Substitutions at a Nanobody Interface

The target is a desulfoferrodoxin ferrous iron-binding domain-containing protein.

Target sequence: MVTKTKQTIEACTEDIFCGVNMVEDPKQATDLEKKHLPIITAPKKVKKGECFEVTVEVGKLLKHPNEPGHFIQFIELYAGDTYLARMDFTAKTTCPVMKACVSLDHAHGKLRTFERCNLHGTWENDVDIEVIE

Starting nanobody, numbered sequentially: EVQLVESGGGLVQAGGSLRLSCAASGFTISGSWATWYRQAPGKEREWVAAIDPDGTTYYADSVKGRFTISRDNSKNTVYLQMNSLKPEDTAVYYCNVFRLEGGGVTEDYWGQGTQVTVSS

Nothing here is measured in a lab: structures are computed, and each effect is judged by how a model scores the interface.

In the binder's CDR3, Phe98 packs on target Lys60 and Leu61, and the Gly103 backbone hydrogen-bonds to target Asn125. What happens with histidine in place of Phe98 and aspartate in place of Gly103?

Prediction: Computed affinity falls sharply, and no reliable pose emerges. Either substitution could be responsible. The starting design remains the current lead.

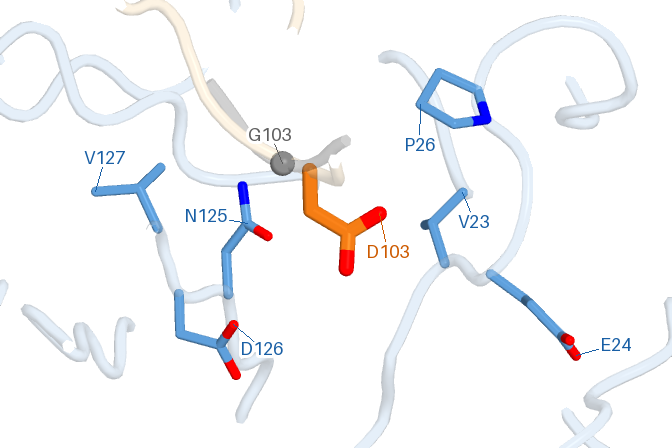
Aspartate in place of binder Gly103 (old residue gray, new orange), with target Pro26, Asn125 and Asp126 in blue. Dashes in these pictures mark polar contacts in a single prediction; the description keeps to bonds found in a majority of the models.

What about methionine in place of Phe98 alone, against the same target Lys60 and Leu61?

Prediction: This mutant is far inferior by the score and cannot be placed with confidence. Methionine is hydrophobic but flexible, so the site probably needs a flat, rigid ring.

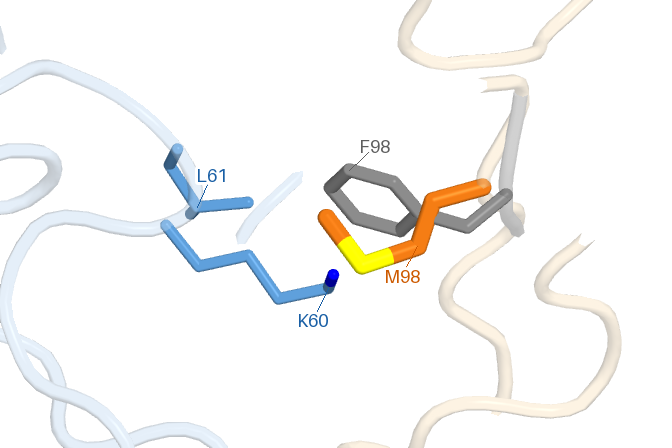
Methionine in place of binder Phe98, overlaid on the earlier pose with target Lys60 and Leu61.

Also in CDR3, Leu100 rests on target Pro26, Ile39 and Leu61, while Thr106 grazes target Lys44. How do phenylalanine in place of Leu100 and methionine in place of Thr106 fare?

Prediction: The pair is predicted to weaken binding greatly, leaving no dependable pose. Phenylalanine may crowd the hydrophobic patch, but its effect cannot be separated from methionine's.

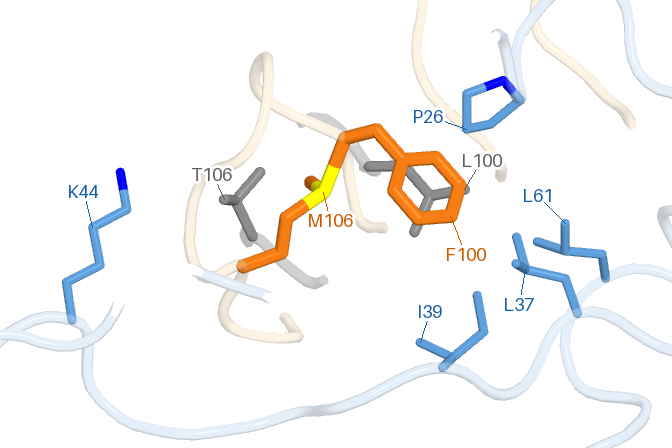
Phenylalanine and methionine in place of binder Leu100 and Thr106, with target Pro26, Ile39, Lys44 and Leu61.

In CDR2, Tyr58 hydrogen-bonds to target Lys34 and packs on target Leu62. What does aspartate in place of Tyr58 do?

Prediction: Predicted affinity rises, and this mutant becomes the current lead. Asp58 keeps the Leu62 contact and forms a salt bridge with Lys34, while binder Asp52 loses its own. Binder Trp33 trades Lys34 for target Pro26 and Lys27. The new charge pairing plausibly outweighs repulsion from nearby target Asp31.

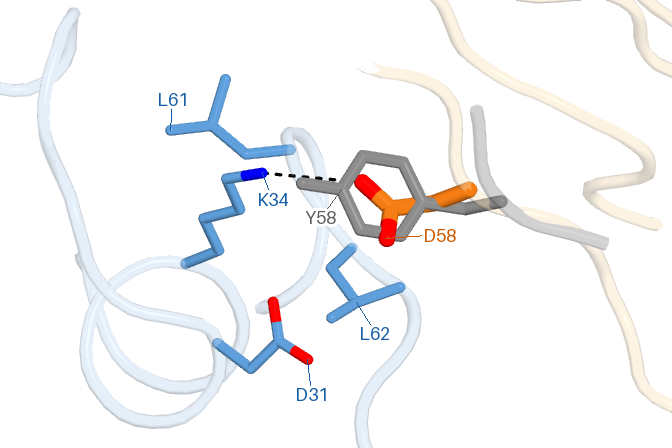
Aspartate in place of binder Tyr58, with target Asp31, Lys34 and Leu62.

Binder Phe98 still lies on target Lys60 and Leu61. Val105, in CDR3, touches target Thr41 and pairs its backbone with target Ile40. What follows from tyrosine in place of Phe98 and isoleucine in place of Val105?

Prediction: Modelled affinity increases, and both enter the current lead. Tyr98 preserves the ring's contacts, while Ile105 keeps the backbone pairing and packs on target Ile39 and Lys60. Lys60 loses a salt bridge with binder Asp108 but gains hydrogen bonds from binder Asn96 and, at its backbone, Trp47. Snugger packing may explain the gain, though neither substitution can claim it alone.

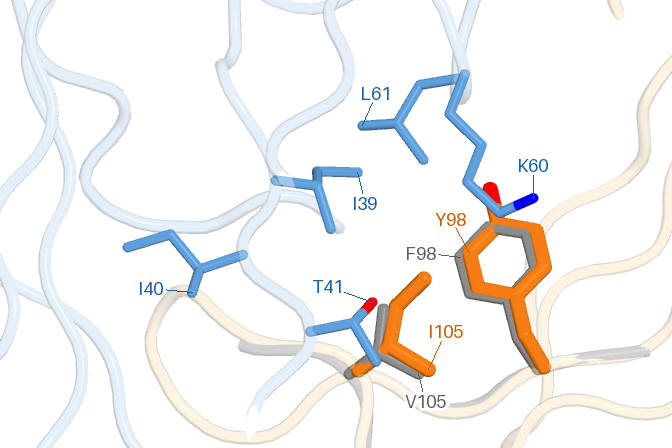
Tyrosine and isoleucine in place of binder Phe98 and Val105, with target Ile39, Ile40, Lys60 and Leu61.

Gly104 of CDR3 only brushes target Ile40 and Val127. How does valine in place of Gly104 compare?

Prediction: Predicted affinity decreases, so glycine stays. Valine packs on Val127, and other polar contacts appear, but binder Asp58 loses its salt bridge and binder Leu100 leaves target Ile39. A branched residue here probably shifts how the whole binder sits.

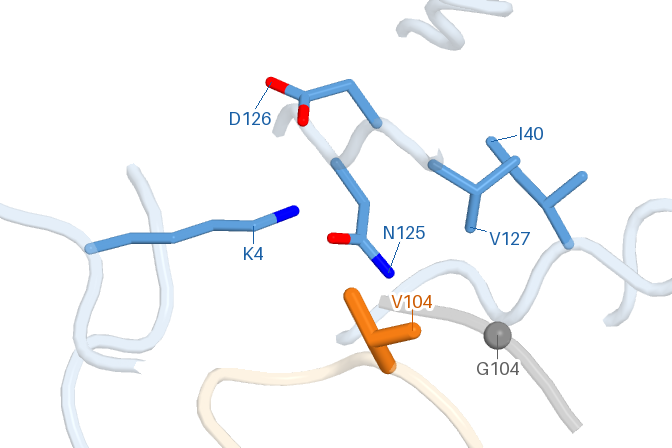
Valine in place of binder Gly104, with target Ile40 and Val127.

Binder Leu100 packs on target Pro26 and Ile39, and the binder's Gly103 backbone bonds to target Ile40 and Asn125. What if we put valine in place of Leu100 and proline in place of Gly103?

Prediction: By the score the mutant is far inferior, with no trustworthy pose. Valine has less reach, and proline restricts the backbone and lacks an amide hydrogen. Either could undo the loop's fit.

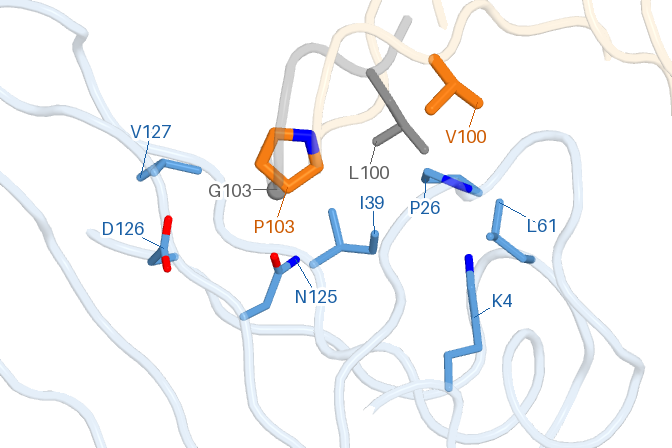
Valine and proline in place of binder Leu100 and Gly103, with target Pro26, Ile39 and Asn125.

Two CDR2 aspartates make only glancing contact with target Lys27. What comes of asparagine in place of Asp52 and glutamate in place of Asp54?

Prediction: Together they are predicted to strengthen binding, and both join the current lead. Asn52 hydrogen-bonds to the Lys27 backbone, while Glu54 packs on Lys27 and hydrogen-bonds to target Gln28. Binder Gly103 also gains a backbone bond with target Asp126, and binder Thr106 settles on target Lys44. The amide's ability to donate a hydrogen bond and glutamate's extra reach may both help.

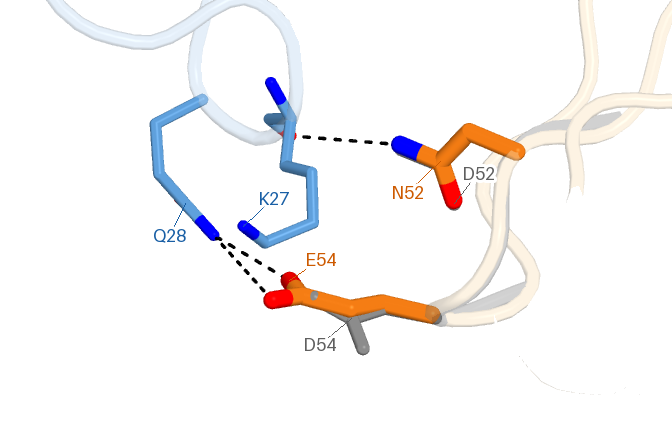
Asparagine and glutamate in place of binder Asp52 and Asp54, with target Lys27 and Gln28.

In CDR3, Asn96 hydrogen-bonds to target Lys60, and Tyr98 packs on that lysine and target Leu61. What should we expect from valine in place of Asn96 and glutamine in place of Tyr98?

Prediction: Computed affinity falls steeply, and the pose becomes uncertain. Valine's side chain cannot hydrogen-bond and glutamine has no ring, so either loss may matter. The current lead stands.

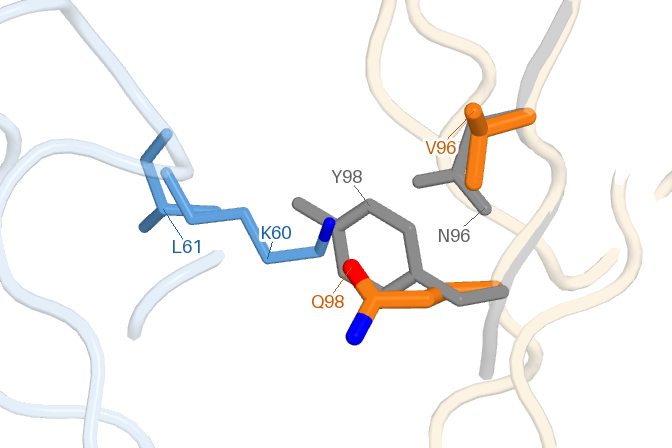
Valine and glutamine in place of binder Asn96 and Tyr98, overlaid on the earlier pose with target Lys60 and Leu61.

Thr35 of CDR1 scarcely reaches target Lys60. What is the effect of leucine in place of Thr35?

Prediction: Leucine is predicted to weaken binding severely, and no convincing pose is found. So faint a contact does not explain this, though the larger side chain might crowd its neighbours.

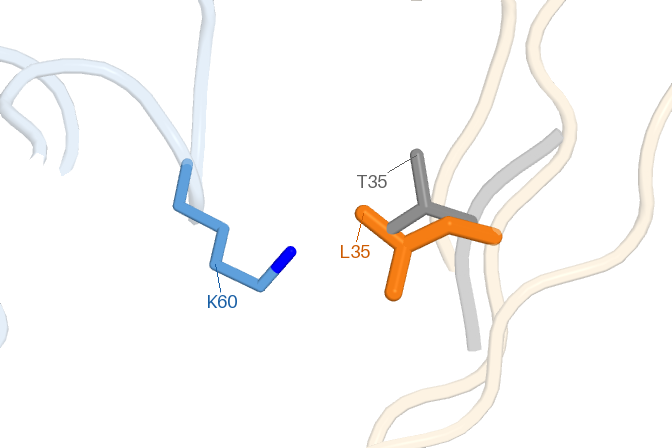
Leucine in place of binder Thr35, overlaid on the earlier pose with target Lys60.

Binder Ile105 packs on target Ile39 and Lys60 and pairs its backbone with target Ile40. What about lysine in place of Ile105?

Prediction: There is a large decrease in predicted affinity. Lys105 holds no stable contact with the target, and binder Thr106 leaves target Lys44. A positive charge probably suits neither hydrophobic Ile39 nor the like-charged Lys60.

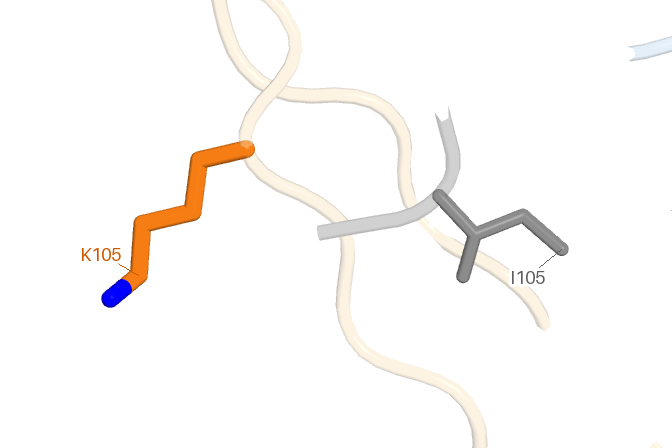
Lysine in place of binder Ile105, with the earlier binder overlaid on the mutant's pose.

Back in CDR2, Glu54 lies against target Lys27 and hydrogen-bonds to target Gln28. How does tryptophan in place of Glu54 perform?

Prediction: It is far inferior by the score. Tryptophan still packs on Lys27, but the Gln28 bond disappears, and binder Pro53 and Thr106 lose their packing contacts. This polar spot seems to prefer an acidic side chain to a bulky ring.

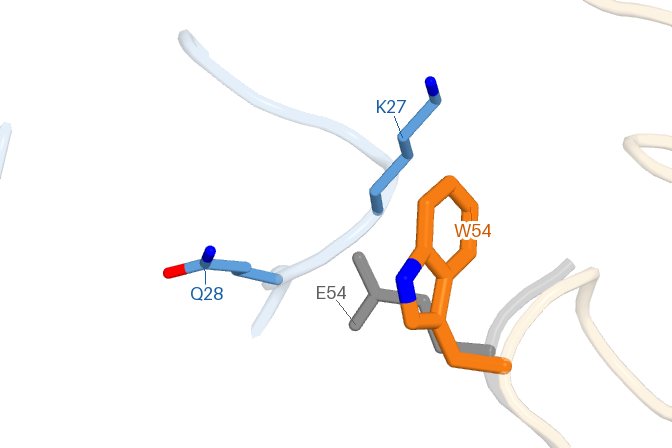
Tryptophan in place of binder Glu54, with target Lys27 and Gln28.

Binder Tyr98 covers target Lys60 and Leu61, while binder Gly104 skims target Ile40 and Val127. What happens with leucine in place of Tyr98 and aspartate in place of Gly104?

Prediction: Modelled affinity falls a long way, with no credible pose. Both may contribute, since removing the ring at 98 and adding a side chain at 104 have each been unfavorable alone.

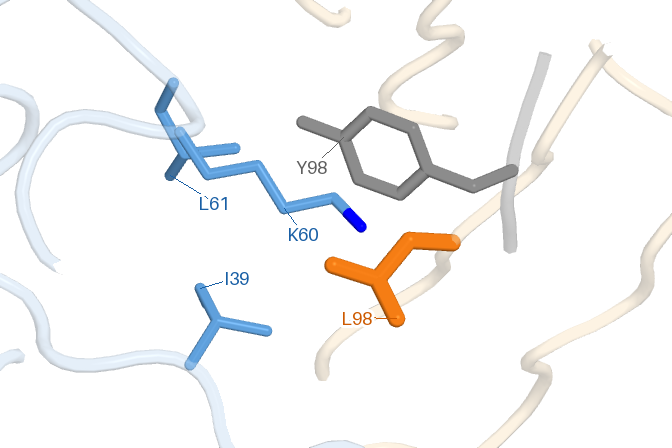
Leucine in place of binder Tyr98, with target Ile39, Lys60 and Leu61.

Binder Asp58 forms a salt bridge with target Lys34, touches target Leu62 and sits near target Asp31. The binder's Gly103 backbone bonds to target Ile40, Asn125 and Asp126. What do isoleucine in place of Asp58 and methionine in place of Gly103 bring?

Prediction: Predicted affinity decreases, and neither is kept. Ile58 packs on Lys34 and Leu62 but gives up the salt bridge. Met103 packs on target Val23, Pro26, Leu37 and Asn125, yet of its backbone bonds only the one to Asn125 survives. Binder Asn52 and Glu54 also lose contacts with target Lys27. The added packing, even with new polar contacts elsewhere, apparently fails to repay these losses.

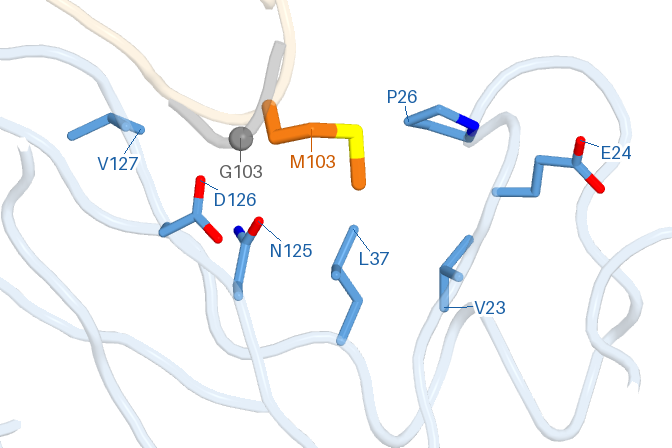
Methionine in place of binder Gly103, with target Val23, Pro26, Leu37 and Asn125.

And serine in place of binder Tyr98, whose ring packs on target Lys60 and Leu61?

Prediction: Serine is predicted to weaken binding greatly, and the pose cannot be trusted. It offers a hydroxyl without a ring, again suggesting that the aromatic surface is what matters.

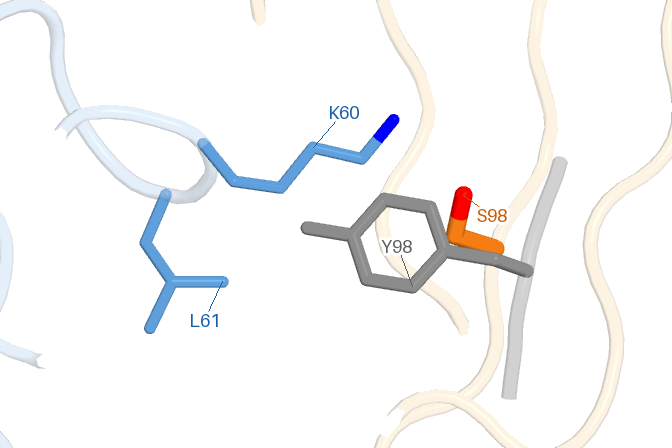
Serine in place of binder Tyr98, with target Lys60 and Leu61.

The best design overall carries Asn52, Glu54, Asp58, Tyr98 and Ile105. Its interface is confidently modelled, and it is far superior to the start by the score.

Final sequence: EVQLVESGGGLVQAGGSLRLSCAASGFTISGSWATWYRQAPGKEREWVAAINPEGTTDYADSVKGRFTISRDNSKNTVYLQMNSLKPEDTAVYYCNVYRLEGGGITEDYWGQGTQVTVSS

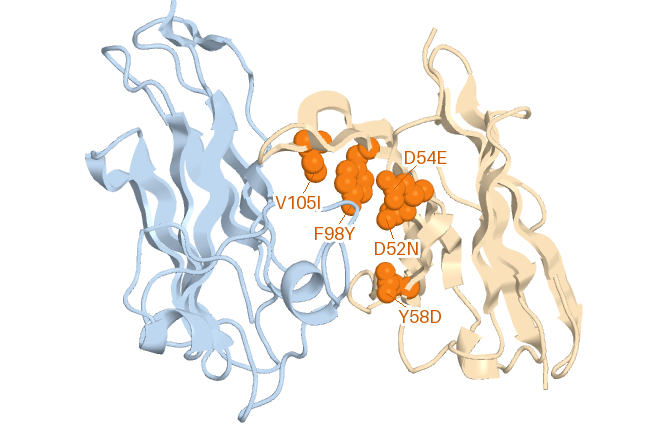
The final complex, with the target pale blue, the binder pale orange and the substituted side chains as orange spheres.

What, then, does this target want? The predictions favor tyrosine or phenylalanine at binder position 98 against target Lys60 and Leu61, with binder Trp33, Trp47 and Asn96 also engaging that stretch. They favor aliphatic side chains, leucine at 100 and isoleucine at 105, on target Ile39, and glycines at 103 and 104 where CDR3 makes backbone bonds with target Ile40, Asn125 and Asp126. In CDR2 they favor polar partners: Asp58 for target Lys34, and Asn52 with Glu54 for target Lys27 and Gln28.

They argue against losing the ring at binder position 98, placing a positive charge at 105, or adding bulk at 35, 54 or 104. The advice on 52, 96, 100 and 103 is less certain, because those positions change only alongside others.